# Minibinder substitutions against a Rhabditida globin

A binder for this site on a globin domain-containing protein from Rhabditida faced a mixed surface. Methionine, isoleucine and leucine lay among glutamines and charged residues, so the problem was to cover nonpolar side chains while leaving their polar neighbours access to water or hydrogen-bond partners.

Target sequence: MVNVDLLKKHASQYKLTRDTAGEYHKQLFTLHPEIAKYYDAEDIDPDSIPKAQKFIMLGQQELQFFFRLPDVVDNERQWRSALSSFKETFGDNNVPMSEFNKVTDAFLAAMQKNAGGVTPEQKKEWEELLAKAYADMKTWGWY

Starting minibinder, 75 residues: MSKAEQFLKEVKEELEKHGHSDFIFLAEVMLDPDDPEFNLDPVREFMELFDKMLGKSEPEVSEIMKRVFNRIANQ

The two are predicted to dock like this:
């Protein structure tokens, strides 16, 4: 059972701006350089990612997706709609299902930097929420 | 009001009118009206990047932005 109030509060601590939008992909490519190939970013220094317009745009979209999940997880229609929008928007650029824990690690690293840190409880609840998203999409046959 | 500021105002209105309010926040992140060099060049760059990266999944949003841009750029 996911503690949605904890995660809503944690997400609200991330000031999503032009300066912070690229942090998720910076962390993703720093922690897991092999994932950069899915974004045509293998030759880009991760420290340059937050300045790249591409990753400011994609980062705003991906972080907004993560932050919406606690708001909708208890409403099946809204939950399905949010995951459908993610699948439609990022389907060609998504990390394969086998790499899911690497996506979560990068998200938590961005939260550590820009959301006031990540407690053990916050880490556990985000991991459970994102695992639910992945499992539901697989159950629905979207992967 | 500059043409770039007019674009930002009108694109937000059109996005809301057509049920695409989620992309207003994206425009606010990508475009900085407080930048003294905020003109139609960064607006064009944003619009072209959006079409390249999100145009397949959001073709109506891309078309709205192109329509607003072309109207304003040709005034």
């Amino acid at each position: 059972m996911v503690n949605v109030d904890l995660l809503k509060k944690h997400a609200s601590q991330y000031k999503l701006t032009r300066d912070t939008a690229g942090e998720y992909h910076k962390q993703l490519f720093t922690l897991h350089p092999e994932i950069a190939k899915y974004y045509d970013a293998e030759d880009i220094d991760p420290d340059s990612i937050p300045k790249a317009q591409k990753f400011i745009m994609l980062g705003q979209q991906e972080l907004q997706f993560f932050f919406r999940l606690p708001d909708v997880v208890d409403n099946e229609r809204q939950w399905r709609s949010a995951l459908s929008s993610f699948k439609e928007t990022f389907g060609d650029n998504n990390v394969p299902m086998s790499e899911f824990n690497k996506v979560t690690d990068a998200f938590l690293a961005a939260m550590q930097k820009n959301a006031g840190g990540v407690t053990p409880e916050q880490k556990k609840e985000w991991e459970e929420l994102l695992a639910k998203a992945y499992a539901d999409m697989k159950t629905w046959g979207w992967y | 009001m500059s043409k770039a500021e007019q674009f930002l105002k009108e694109v937000k209105e059109e996005l809301e009118k057509h049920g695409h309010s989620d992309f207003i926040f994206l425009a606010e992140v990508m475009l900085d009206p407080d930048d003294p060099e905020f003109n139609l060049d960064p607006v064009r760059e944003f619009m072209e990047l959006f079409d390249k990266m999100l145009g397949k999944s959001e073709p109506e949003v891309s078309e709205i932005m192109k329509r607003v841009f072309n109207r304003i750029a040709n005034q």

The binder met the target through its second and third helices. Each candidate was made from, and compared with, the best design so far, called the template. All structures and outcomes here were predicted by a model, and none was verified by experiment.

## 1. M30V

The substitution M30V, in helix 2, was predicted to be harmful and was dropped. Methionine had rested against target Q53, I56 and M57 and formed a backbone hydrogen bond with target R18. Valine kept only Q53 and M57. Although binder M53 gained a contact, binder L49 and L54 each lost a partner, suggesting that this template fitted less closely with the shorter residue.

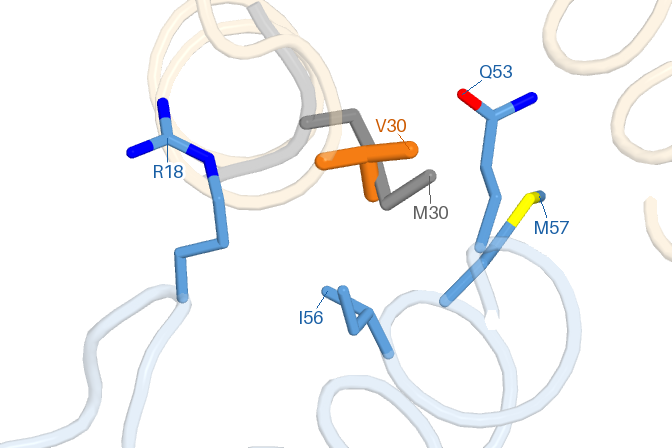
M30V beside target R18, Q53, I56 and M57, with the old side chain gray, the new one orange and target residues blue. The close-ups each come from a single predicted structure, whose polar contacts are dashed; some don't hold up in repeat predictions, and the text doesn't count them.

## 2. L49A

With L49A in helix 3, the candidate was predicted to bind far worse. Leucine had covered target Q53, K54 and M57, whereas the alanine variant could not be placed reliably on the target. A lone methyl group probably left too much of that patch uncovered, and leucine stayed.

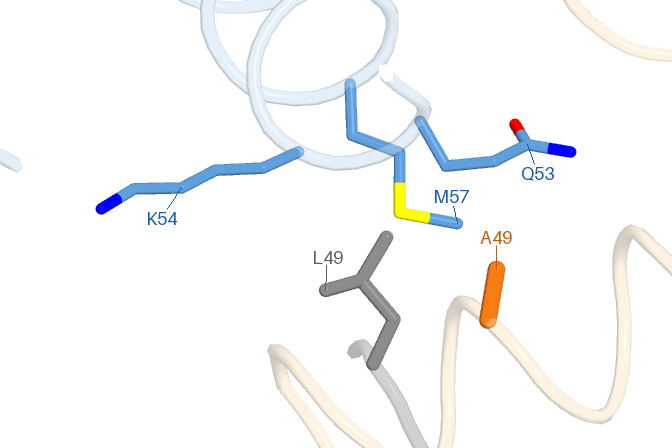
L49A laid onto the template's pose, with target Q53, K54 and M57.

## 3. L54Y

L54Y, in helix 3, was predicted to be harmful. Tyrosine preserved leucine's contacts with target M57 and Q61 and also reached target T89, so the contacts alone did not explain the decline. Its bulk or hydroxyl group may have been awkward to accommodate. The template was unchanged.

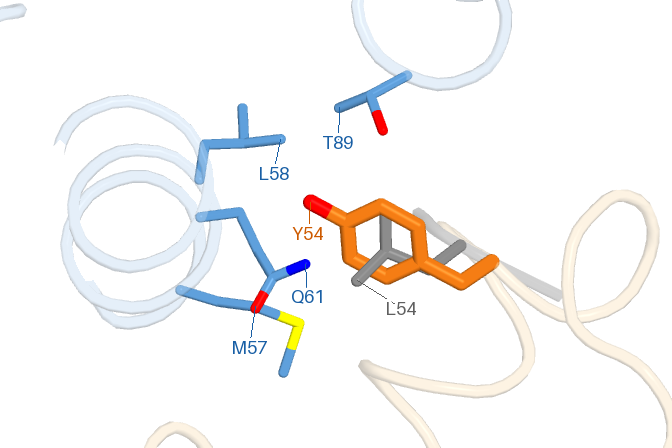
L54Y with target M57, L58, Q61 and T89.

## 4. P33A

The P33A candidate was predicted to bind far worse and was set aside. This loop proline had no stable contact with the target, yet the variant had no dependable binding position. Proline restricts the backbone, so this particular template may have relied on it to shape the loop.

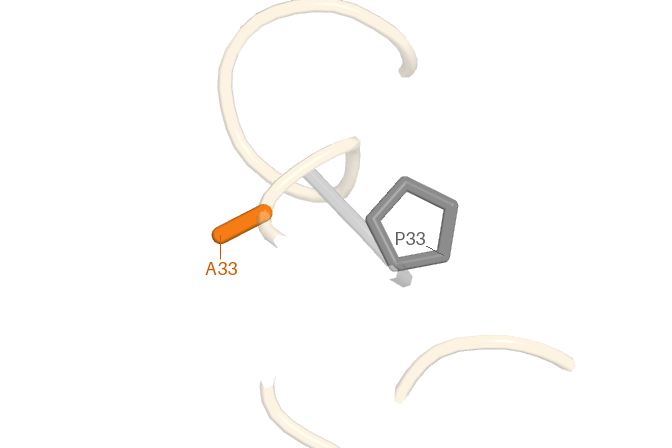
P33A superimposed on the template's pose, with no target residue near enough to draw.

## 5. D22S and F46R

Together, D22S in helix 2 and F46R in helix 3 were predicted to be very harmful, and neither was kept. Binder D22 had grazed target R68, and F46 had lain against target M57. No convincing complex emerged for the variant. Putting a charge beside methionine was a plausible cause, but the two substitutions were not tested separately.

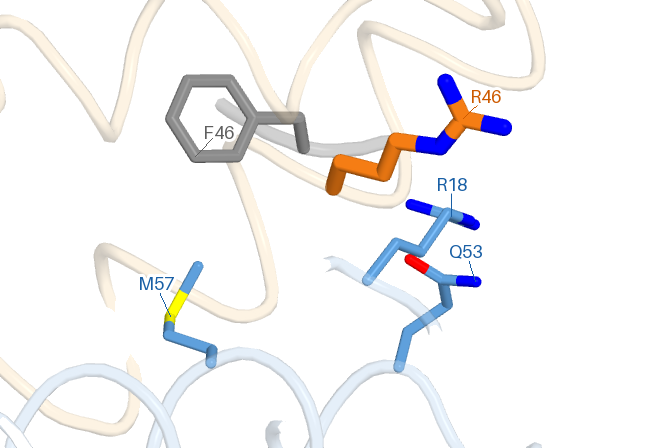
F46R laid onto the template's pose, with target R18, Q53 and M57.

## 6. P42R

P42R, in helix 3, was predicted to be helpful and entered the template. Proline had made no lasting contact, while arginine lay against target R18, as binder D32 now did too. Two nearby positive charges would normally repel, but arginines can stack their flat ends, and the aspartate may have offset the charge.

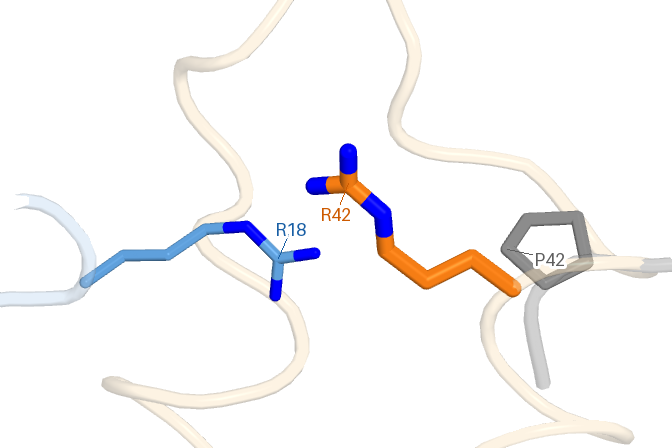
P42R with target R18.

## 7. F25P and M53H

The candidate combining F25P in helix 2 with M53H in helix 3 was predicted to bind better and became the template. Binder F25 had contacted target L16 and Q64, whereas proline only brushed Q60 and Q64. Histidine retained methionine's contacts with target K54 and M57 but lost L58.

Elsewhere, binder L26 reached target Q61, and target R18 exchanged its contact with binder D32 for a backbone hydrogen bond with V29 and a salt bridge with D35. These polar links may have outweighed the lost packing, though neither substitution could be credited alone.

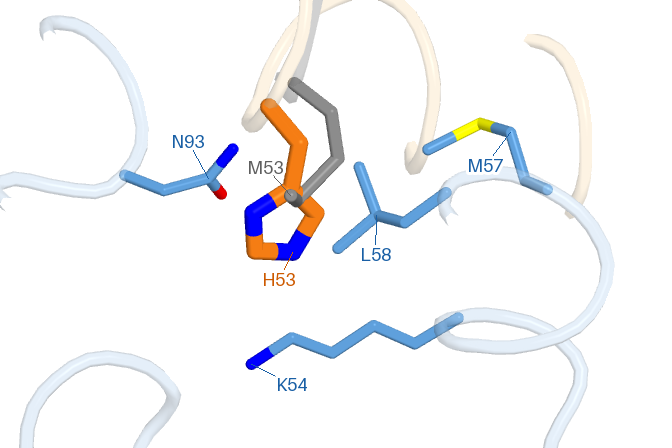
M53H with target K54, M57, L58 and N93.

## 8. L26K

Introducing L26K into helix 2 was predicted to be very harmful, so leucine remained. It had nestled against target M57, Q60 and Q61, and the lysine variant could not be positioned with confidence. Burying a charge among those uncharged residues was probably costly.

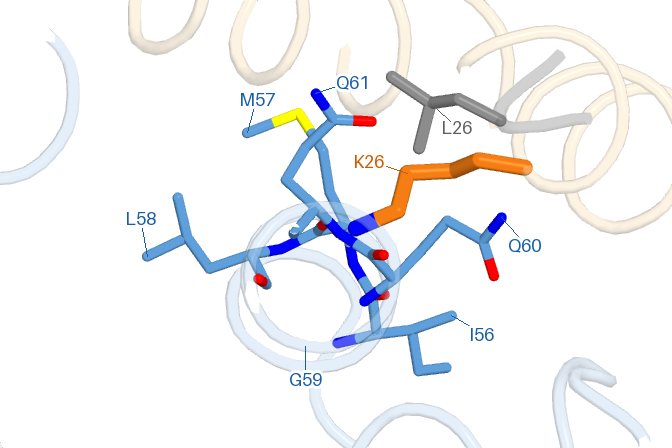
L26K overlaid on the template's pose, with target I56, M57, L58, G59, Q60 and Q61.

## 9. G55Y and K56R

With G55Y and K56R in helix 3, the candidate was predicted to bind worse and was discarded. Tyrosine lost glycine's faint contact with target D92. Arginine kept lysine's packing against D92, adding a salt bridge to it and a hydrogen bond to the backbone of target G91. Binder H53 also gained a hydrogen bond to target N93. These gains left the decline unexplained, and either substitution could have been responsible.

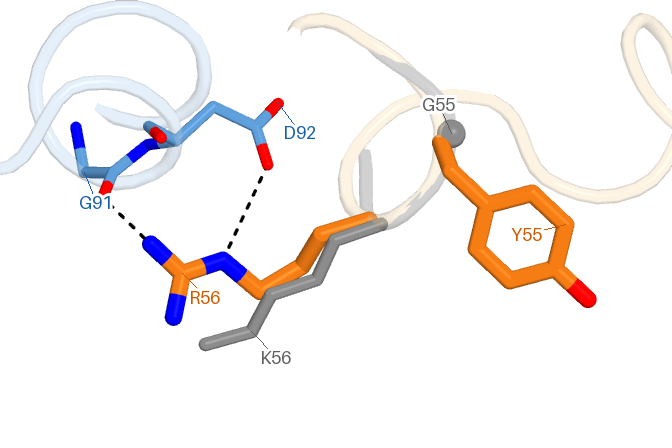
G55Y and K56R with target G91 and D92.

## 10. M30V

On the current template, M30V was predicted to be helpful and was carried forward. This time valine preserved methionine's backbone hydrogen bond with target R18 and its packing against target Q53, I56 and M57. Binder D32 and R42 settled against R18, and R42 gained a backbone hydrogen bond with Q53. Meanwhile, binder V29 and D35 lost their bonds to R18, and L26 left target Q61.

The same substitution had been unfavorable in candidate 1. The intervening changes at binder positions 25, 42 and 53 apparently let the smaller side chain fit.

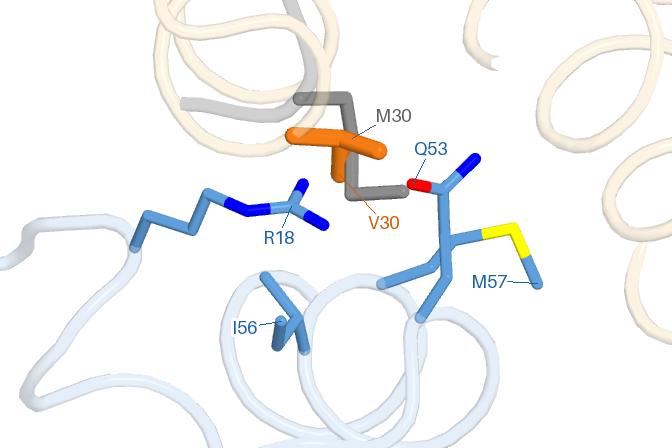
M30V with target R18, Q53, I56 and M57.

## 11. E45T

E45T, in helix 3, was predicted to be harmless, with no advantage to carry forward. Glutamate and threonine both leaned on target Q53, suggesting that this contact did not need a negative charge.

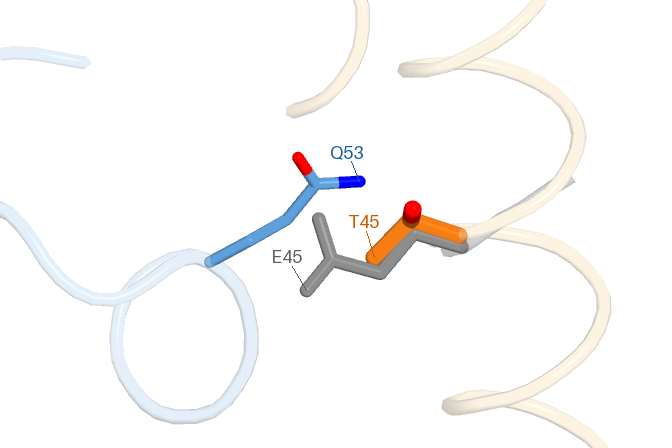
E45T with target Q53.

## 12. L49F

The L49F candidate was predicted to bind worse and was not retained. Phenylalanine met target Q53, K54 and M57, as leucine had, and binder L26 regained target Q61. However, hydrogen bonds from binder H53 to target N93 and from binder S57 to target D92 disappeared. The larger ring may have displaced the end of helix 3. Taken with L49A, this pointed to a preference for intermediate size.

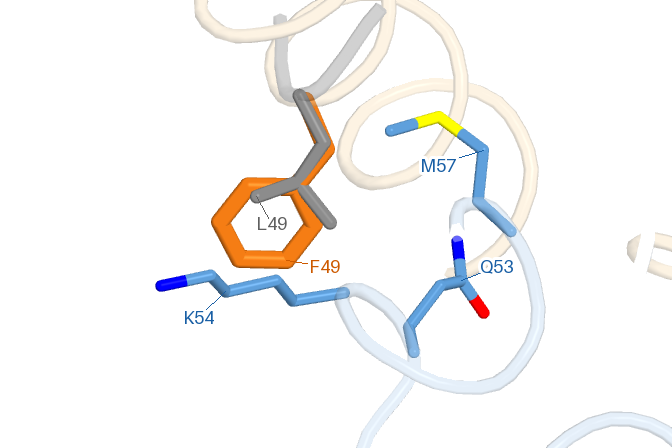
L49F with target Q53, K54 and M57.

## 13. K52R

Predicted binding was about the same with K52R, and the template kept lysine. Neither residue at this helix 3 position engaged the target consistently, and the exchange conserved the positive charge.

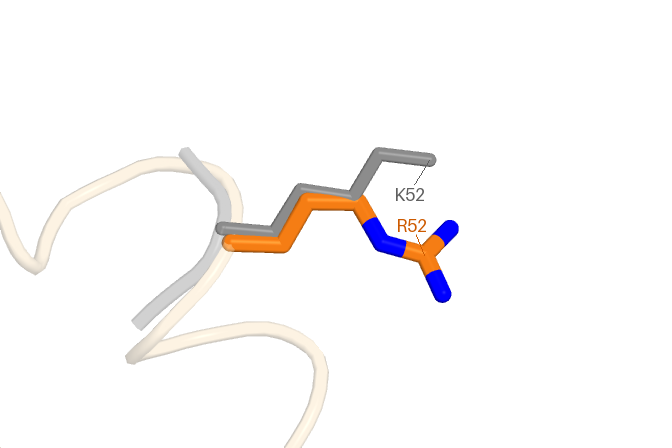
K52R, with no target residue near enough to draw.

## 14. P33A

Repeated on the current template, P33A was predicted to be harmless but was not adopted. Neither proline nor alanine held a contact with the target. The contrast with candidate 4 suggested that the accumulated substitutions had reduced the need for a stiff loop, though the contacts did not show how.

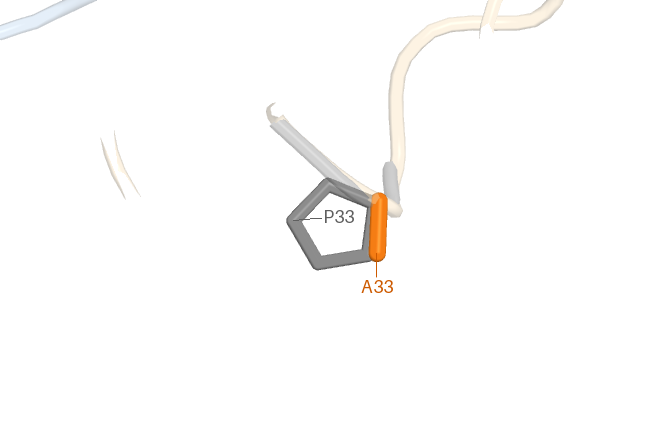
P33A, with no target residue close enough to show.

## 15. V30F

V30F was predicted to be very harmful, and valine stayed. Phenylalanine still touched target I56 and M57 but lost Q53 and the backbone hydrogen bond with R18. Contacts shifted along helix 2, with binder D22 and F23 reaching the target and V29 moving from target Q60 to R18. Binder D32 and R42 both lost their packing against R18. The ring probably could not fit where compact valine or flexible methionine had.

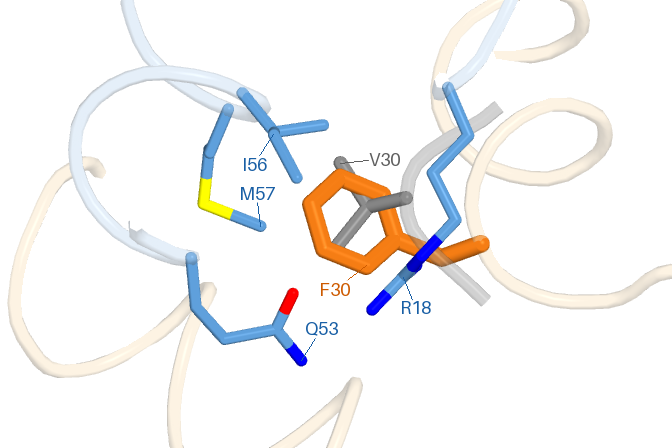
V30F with target R18, Q53, I56 and M57.

## 16. R42E and K56P

The candidate carrying R42E and K56P was predicted to bind worse, leaving the template unchanged. Glutamate kept the backbone hydrogen bond with target Q53 and replaced the like-charge pairing at target R18 with a salt bridge. Binder D35 also bridged to R18, while D32 lost contact. Proline sat against target D92, which lysine had only skimmed. It may have disturbed helix 3 enough to outweigh the salt bridges, but its effect was not isolated.

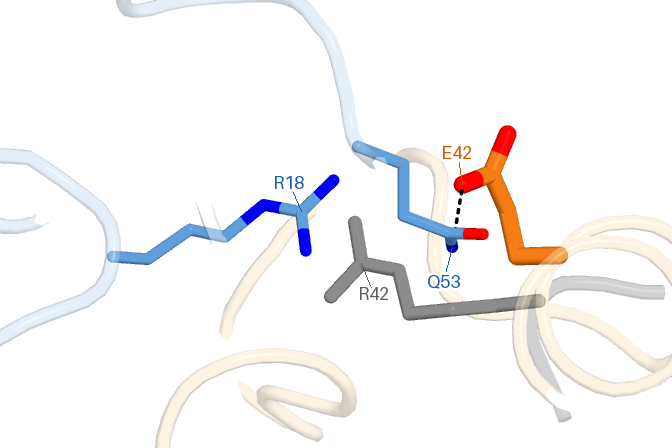
R42E with target R18 and Q53.

## 17. F50I

F50I, in helix 3, was predicted to be very harmful and was rejected. Phenylalanine had pressed against target M57, and the isoleucine variant yielded no trustworthy arrangement. Aromatic rings pair well with methionine sulfur, and a smaller, branched side chain probably could not replace that interaction or fill the same space.

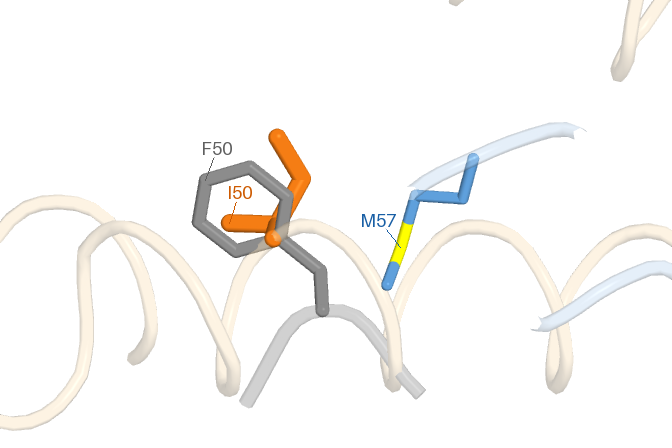
F50I laid onto the template's pose, with target M57.

## The final design

Candidate 10 was the best overall and was predicted to bind far better than the start. It carried F25P, M30V, P42R and M53H, and its interface was modelled with confidence.

Final sequence: MSKAEQFLKEVKEELEKHGHSDFIPLAEVVLDPDDPEFNLDRVREFMELFDKHLGKSEPEVSEIMKRVFNRIANQ

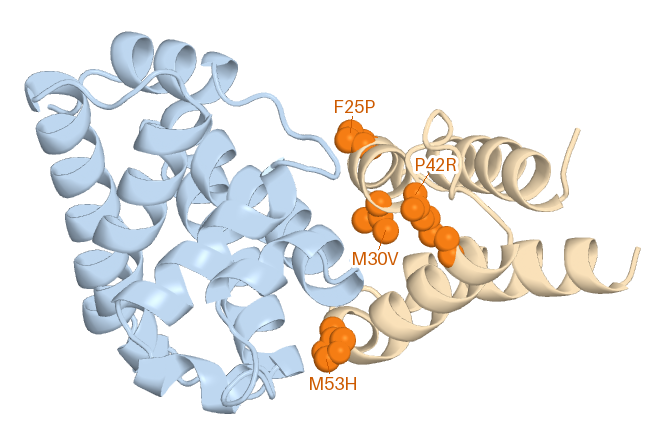
The final complex, with the target pale blue, the binder pale orange and side chains that differ from the start as orange spheres.

## What this target wanted from a binder

The predictions favored a largely nonpolar enclosure around target M57, formed by binder L26, V30, F46, L49, F50, H53 and L54. Shape mattered: among the residues tried, they preferred leucine at 26, 49 and 54, phenylalanine at 50 and, once the other retained substitutions were present, valine at 30.

Around that core, the favored design placed binder R42 and D32 against target R18, with hydrogen bonds from binder H53 to target N93 and from binder S57 to target D92. Binder positions 45 and 52 tolerated the substitutions tried, while tolerance at 33 depended on the template.

The predictions argued against a positive charge at binder position 26 and possibly 46, aromatic rings at 30, 49 and 54, and smaller side chains at 49 and 50. Extra salt bridges did not guarantee better predicted binding.